# Interface mutations in a minibinder against a VapC family toxin

The target is a type II toxin-antitoxin system VapC family toxin from Parolsenella, and the binder is a 93-residue minibinder.

Target sequence: MSARILVDTNVWIDNFDGGRATSPSSRAVLDLAKRGSVDLLFSVSSAKDVYYLVANGLKRKARQALGHLSQGDVETARSIASGCVSGMVASATPVALDVSDVWMAEKLQRVHPDFEDCLIMAAAKRAKADYIVTNDEDFRRHSVVPALTPSEALALLA

Starting binder: GRRRRRRRSRRRRRRLMIILFKLAKKPHAKMDKKHRKKLGTVMARVLSSGGEKQERIAKSLIKIMEKALREGMSAEELIRQLTEALREVEAQS

A model of the two together, with the target as the first chain:
């Protein structure tokens, strides 16, 4: 049976932005799914964040390189961001947000103050993920679902 | 080594993105919504690649895009060539 891992937003961003120091390990974790070692999950909230972070980053790079940002440039950036989200859906299973996640996240804030992280914990718990994979140290320290760095996930699950 | 390889990879990816934005503005490449979706899918796969694989992909796609800038190319033909080049590099892995 494959381990079910819920992958936090920062790991997906590492995948699409190869310039971050954690990108190699994050990409390697995502590649484990190609070998059948793991089943990847993600929260729908992560898909929203990936879309906006990728689109905004590309718009910024286009403005810097071209001196301006046309409507065509905006549409191109959005198309690439949509493609990134489509790639997540093609390689992983989205976990829908549910109203119970909000109530659970409010309770989890007693353990971890970041509400967005608590929503991810709630989604992972409801989806019965075996692990969360994240680069965020505080999230790993406080998570009620076992949480691993990409490097730790590679060591355990590869 | 790896630091030098990452710097080279970032430069090549940046060049690829700059050429792409320039091509998307050319009148002959005028893209409808269907074309943009397909292009987005191709580019997302490029962004997801790393290491030597990304180097091979970027080199291949840059050649196609530079030719399209020089000679003009329809959106349909550009996407077809980019998709096939990506498929060919991925098949080598």
């Amino acid at each position: 049976m494959s381990a079910r891992i819920l992958v936090d937003t920062n790991v997906w961003i590492d995948n699409f932005d190869g310039g971050r120091a954690t990108s190699p390990s994050s990409r390697a974790v995502l590649d484990l799914a190609k070998r059948g070692s793991v089943d990847l999950l993600f929260s729908v909230s992560s898909a929203k964040d990936v879309y906006y972070l990728v689109a905004n980053g590309l718009k910024r790079k286009a403005r810097q390189a071209l001196g301006h940002l046309s409507q065509g440039d905006v549409e191109t950036a959005r198309s690439i961001a949509s493609g990134c989200v489509s790639g997540m859906v093609a390689s992983a299973t989205p976990v829908a947000l549910d109203v119970s996640d909000v109530w659970m996240a409010e309770k989890l804030q007693r353990v971890h103050p970041d509400f967005e992280d608590c929503l991810i914990m709630a989604a992972a718990k409801r989806a019965k993920a075996d692990y969360i994979v994240t680069n965020d140290e505080d999230f790993r320290r406080h998570s009620v679902v076992p949480a691993l760095t990409p490097s730790e996930a590679l060591a355990l699950l590869a | 080594g790896r630091r030098r390889r990452r710097r080279r990879s970032r430069r090549r990816r940046r060049r690829l993105m700059i050429i792409l934005f320039k091509l998307a503005k050319k009148p002959h490449a005028k893209m409808d919504k269907k074309h943009r979706k397909k292009l987005g899918t191709v580019m997302a796969r490029v962004l997801s690649s790393g290491g030597e694989k990304q180097e091979r992909i970027a080199k291949s796609l840059i050649k196609i895009m530079e030719k399209a800038l020089r000679e003009g190319m329809s959106a349909e033909e550009l996407i077809r060539q980019l998709t096939e080049a990506l498929r060919e590099v991925e098949a080598q892995s």

Initially, the binder's first helix lies against target A62, A65, L66, D73 and T76, while its second reaches target N15, F16, R27 and I80. All structures, and all judgments of whether binding rises, falls or holds, are computed rather than measured. Each trial modifies the best design so far, called the parent.

## Trial 1: F21→G

Binder F21, in the first helix, rests against target A62, D73 and T76. The variant's predicted affinity falls far behind the parent's, and the mutation is discarded. No reliable bound arrangement emerges, suggesting that the ring anchors the complex, although glycine may also destabilize the helix.

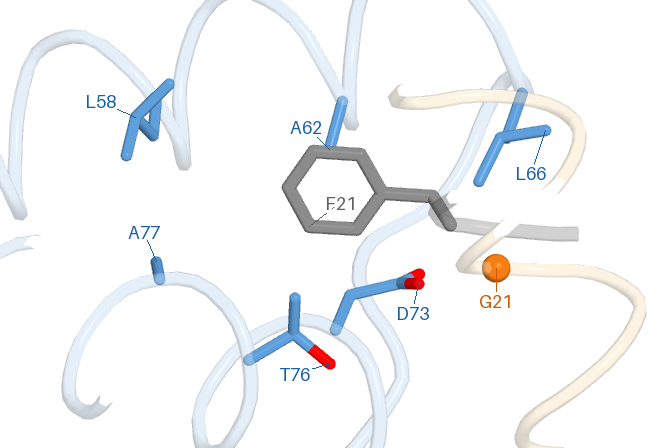
F21→G near target A62, D73 and T76, with the old side chain gray, the new orange and target residues blue. Dashes in these pictures mark polar contacts in a single prediction; only those that persist from model to model count as bonds in the text.

## Trial 2: L47→I + L86→V

Binder L47, in the second helix, touches target F16 and hydrogen-bonds through its backbone to target R27; binder L86, in the fourth, has no stable target contact. The modelled interaction is strengthened, and both mutations are retained. I47 keeps the same partners, V86 gains none, and binder F21 now reaches target I80. Neither mutation's own contacts explain the gain.

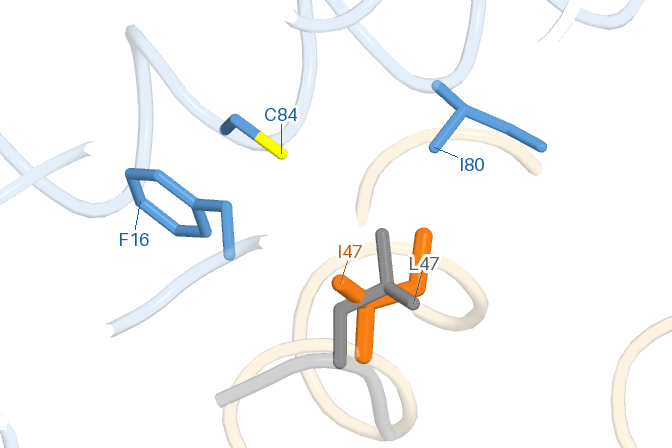
L47→I beside target F16, I80 and C84.

## Trial 3: F21→W

Binder F21 now contacts target A62, D73, T76, A77 and I80. In the computed complex, the variant binds more favorably and becomes the parent. Tryptophan keeps these partners, adds target L58 and hydrogen-bonds to D73. Its larger ring probably fills this mostly nonpolar pocket better while offering an NH to the carboxylate.

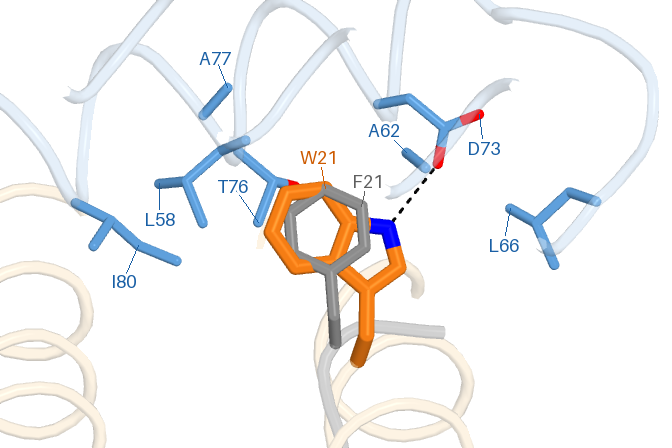
F21→W among target L58, A62, D73, T76, A77 and I80.

## Trial 4: G1→S + I47→L

Binder G1 makes no lasting target contact, while I47 touches target C84 and bonds through its backbone to target R27. With both mutations present, the binder's hold is predicted to tighten, and both are carried forward. The restored leucine meets target F16, L58 and I80, and S1 remains unengaged. Binder R36 gains a salt bridge to target E75, and binder S48 a hydrogen bond to target N15. Improved packing is plausible, but neither mutation is tested alone here.

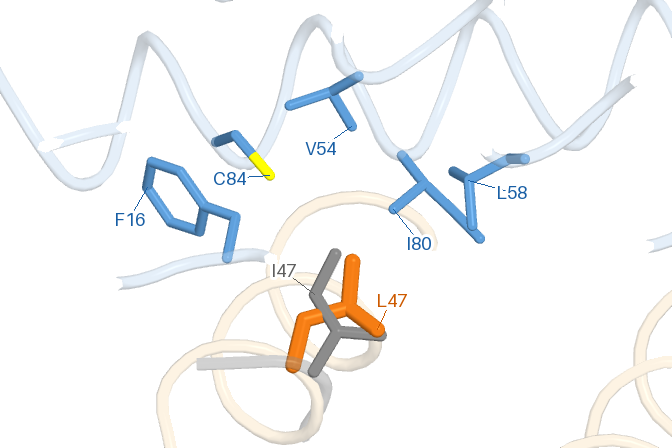
I47→L near target F16, L58 and I80.

## Trial 5: W21→H + A44→Y

Binder W21 occupies the pocket bordered by target L58 and I80, and binder A44, in the second helix, lies against target G83 and C84. The computed comparison is far worse, so the parent stands. The binder shifts: H21 still bonds to target D73 and touches L66 but loses the other pocket contacts, while Y44 adds target F16 and G87. An underfilled pocket, crowding at position 44, or both could be responsible.

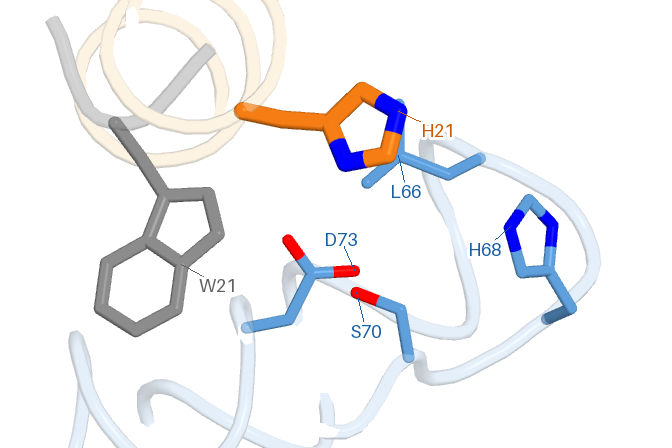
W21→H near target L66 and D73, with the old binder superimposed on the new pose.

## Trial 6: L47→V + S49→T

Binder L47 contacts target F16, L58 and I80, and the backbone of binder S49, in the following loop, bonds to target R27. The pair amounts to a predicted loss for binding and is dropped. V47 keeps only its backbone bond, T49 merely grazes R27, and binder S48 releases target N15. Valine may be too short for the nonpolar patch, though threonine could also contribute.

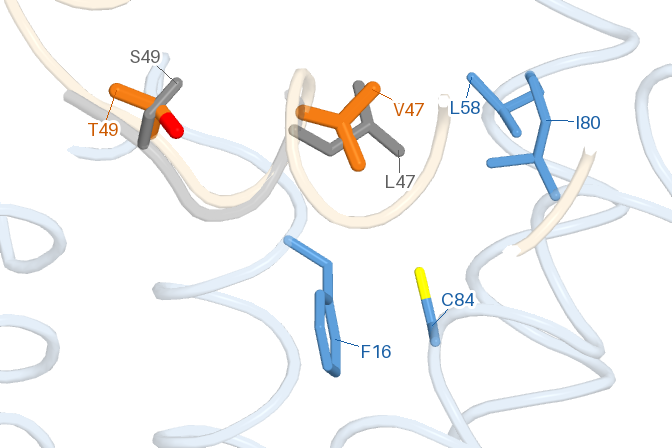
L47→V + S49→T, with target F16, L58, I80 and C84.

## Trial 7: P27→A + G50→A

Binder P27, in the first helix, has no persistent target contact, and loop residue G50 only brushes target R27. The variant's predicted affinity comes out ahead, making it the parent. Binder A50 now rests on target R27, while binder A27 stays out of contact. The added methyl may improve packing, and removing proline may steady the helix; their contributions cannot be separated.

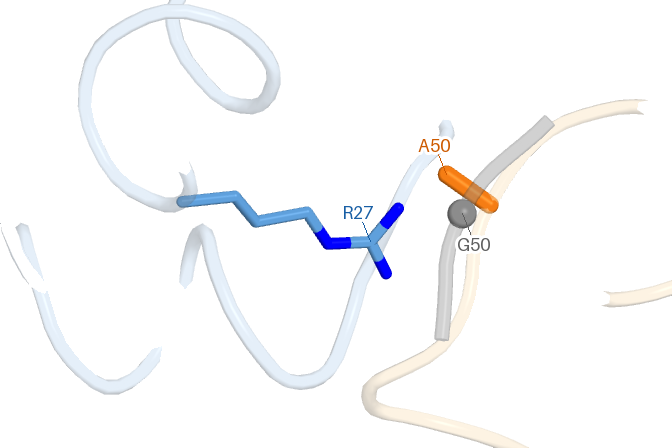
G50→A beside target R27.

## Trial 8: K25→N + S48→L

Binder K25, in the first helix, touches target G72 and forms a salt bridge with D73; binder S48 hydrogen-bonds to target N15. The modelled interaction is greatly weakened, and neither mutation is kept. N25 bonds to target D73 and T76, while L48 meets target F16, D17, V54, G57 and L58. The binder moves, and its W21 loses target I80. The bulkier leucine may gain its contacts by displacing existing ones.

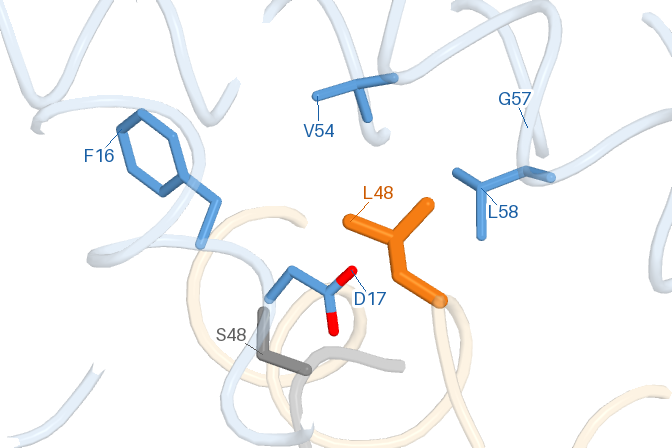
S48→L among target F16, D17, V54, G57 and L58, with the old binder superimposed on the new pose.

## Trial 9: H28→F + K37→I

Binder H28, in the first helix, lies against target E75 and T76 and hydrogen-bonds to S79; binder K37 has no regular target partner. The variant is computed to bind less favorably and is set aside. F28 touches target T76, S79 and I80, while I37 remains unengaged. Phenylalanine cannot replace histidine's hydrogen bond, a possible cost, although position 37 may matter indirectly.

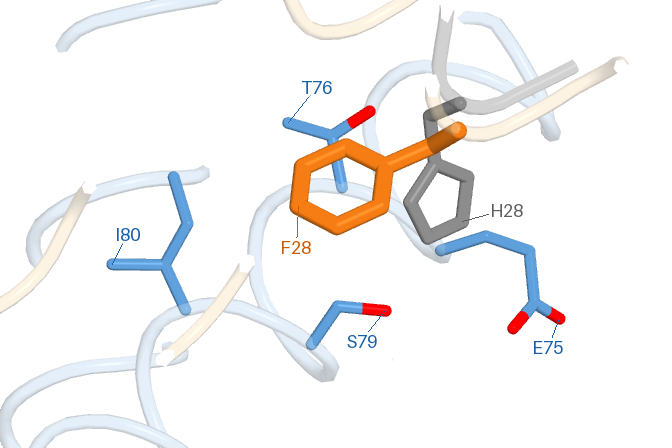
H28→F near target E75, T76, S79 and I80.

## Trial 10: K25→T

Binder K25 contacts target G72 and pairs with the charge of D73. With threonine present, the binder's grip is expected to hold about level, and the parent is unchanged. T25 touches only G72, so the salt bridge appears dispensable. This points tentatively to S48→L in trial 8, although asparagine need not behave like threonine.

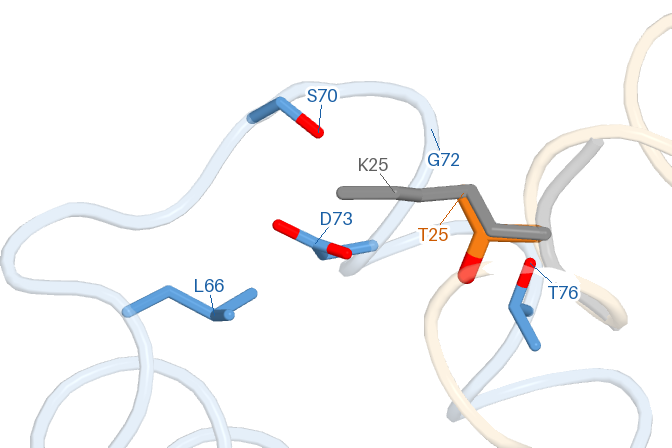
K25→T beside target G72 and D73.

## Trial 11: L47→I

Binder L47 sits against target F16, L58 and I80, its backbone bonded to R27. The computed comparison is roughly equivalent, and leucine stays. I47 keeps target L58 and I80 and forms a backbone bond with target G18, while neighboring polar contacts rearrange. Either isomer seems adequate, which cautions against crediting position 47 alone in trials 2 and 4.

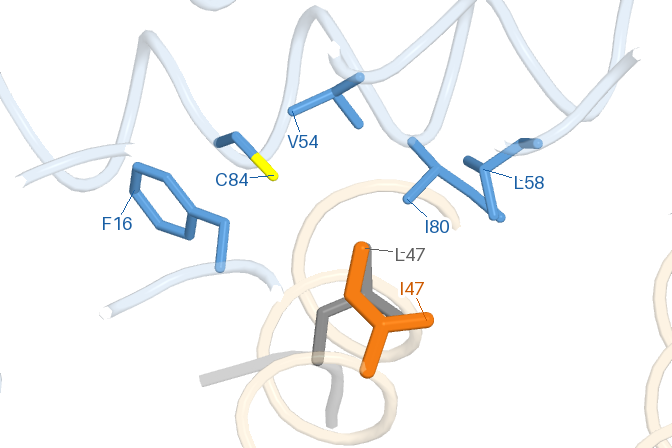
L47→I near target F16, L58 and I80.

## Trial 12: R36→K + S49→N

Binder R36, in the second helix, forms a salt bridge with target E75, and binder S49 bonds through its backbone to target R27. The pair is essentially neutral for predicted binding and is not adopted. Both interactions disappear, leaving K36 grazing target S79 and N49 grazing R27. Neither seems essential, making valine the likelier liability in trial 6.

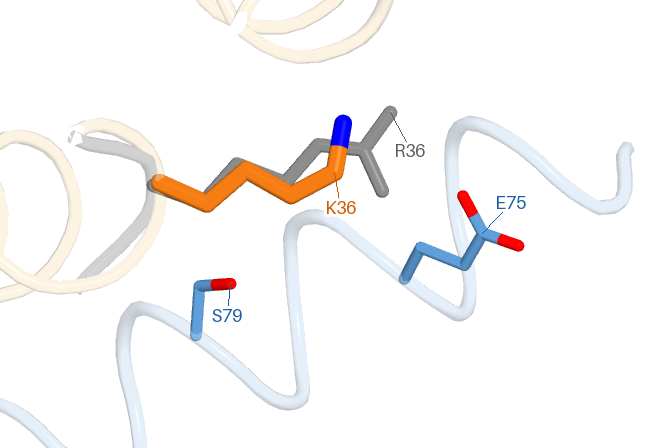
R36→K near target E75 and S79.

## Trial 13: M43→V + L47→W

In the binder's second helix, M43 touches target I80, and L47 spans target F16, L58 and I80. Predicted affinity falls far behind the parent's, and the variant is rejected. V43 scarcely reaches I80; W47 keeps L58 and I80, loses F16 and bonds to the target G18 backbone. Since isoleucine makes the same exchange without penalty, tryptophan's bulk or the shortened residue 43 is a more plausible cause.

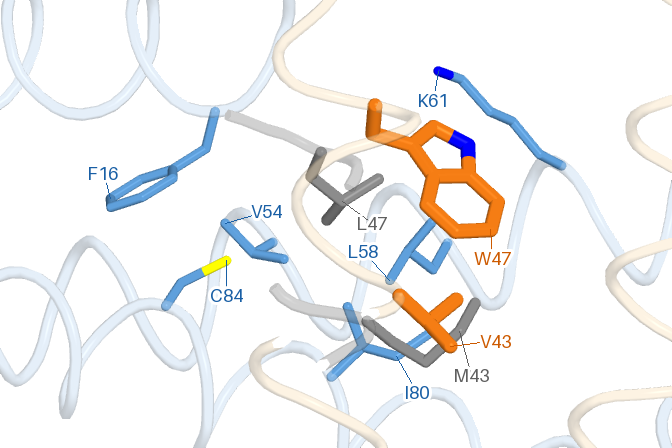
M43→V + L47→W near target F16, L58 and I80.

## Trial 14: T41→Q

Binder T41, in the second helix, makes only glancing contact with target G83. The modelled interaction is approximately preserved, and the parent remains. The longer glutamine reaches target S86, but this apparently peripheral contact adds little.

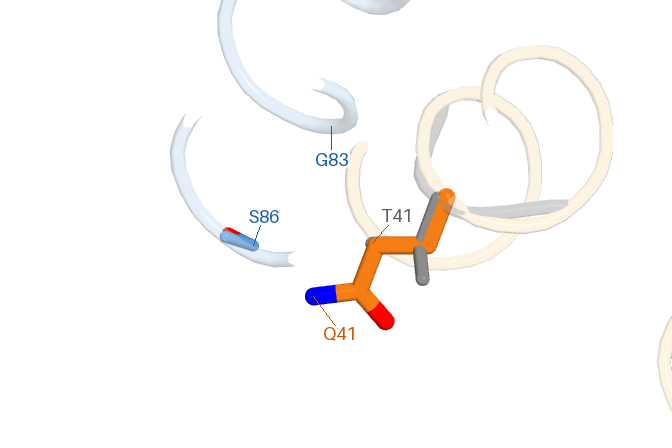
T41→Q beside target G83 and S86.

## Trial 15: K37→N + L47→E

Binder K37 lacks a stable target contact, whereas L47 covers target F16, L58 and I80. In the computed complex, the variant binds less favorably and is not retained. N37 just reaches target S79. E47 keeps target L58 and bonds to the G18 backbone but loses F16 and I80. A carboxylate probably suits this nonpolar patch poorly, though its effect is not isolated.

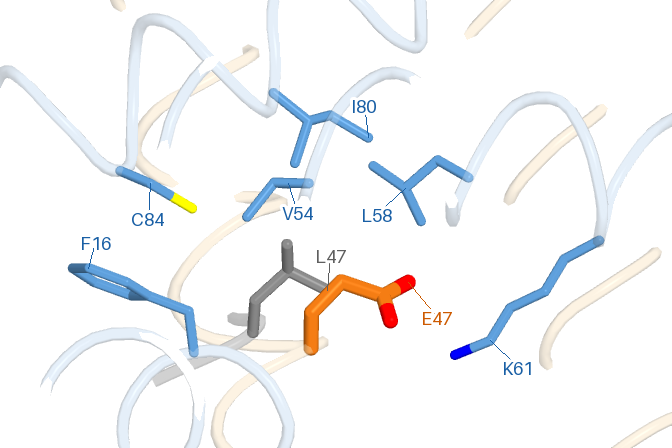
L47→E near target F16, L58 and I80.

## The final design and the target's preferences

The best design comes from trial 7 and is predicted to bind far better than the start, with a confidently modelled interface. It carries G1→S + F21→W + P27→A + G50→A + L86→V, with position 47 returned to leucine.

Final binder: SRRRRRRRSRRRRRRLMIILWKLAKKAHAKMDKKHRKKLGTVMARVLSSAGEKQERIAKSLIKIMEKALREGMSAEELIRQLTEAVREVEAQS

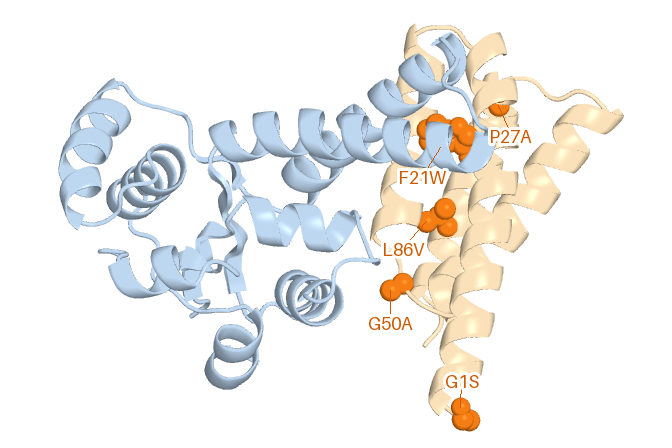
The final complex, with the target pale blue, the binder pale orange and side chains differing from the start as orange spheres.

The predictions most clearly favor a large aromatic at binder position 21, ideally tryptophan, which fills the pocket around target L58, A62, A77 and I80 and hydrogen-bonds to D73. Binder position 47 suits a medium aliphatic residue, leucine or isoleucine, against target L58 and I80.

Evidence from paired mutations more tentatively favors binder M43 against target I80, small residues at binder 44 and 48, a hydrogen-bonding H28 beside target S79, and binder A50 against target R27. The salt bridges from binder K25 and R36 appear optional.

The predictions argue against glycine at binder position 21 and, less decisively, against histidine there, valine, tryptophan or glutamate at 47, and added bulk at 44 or 48.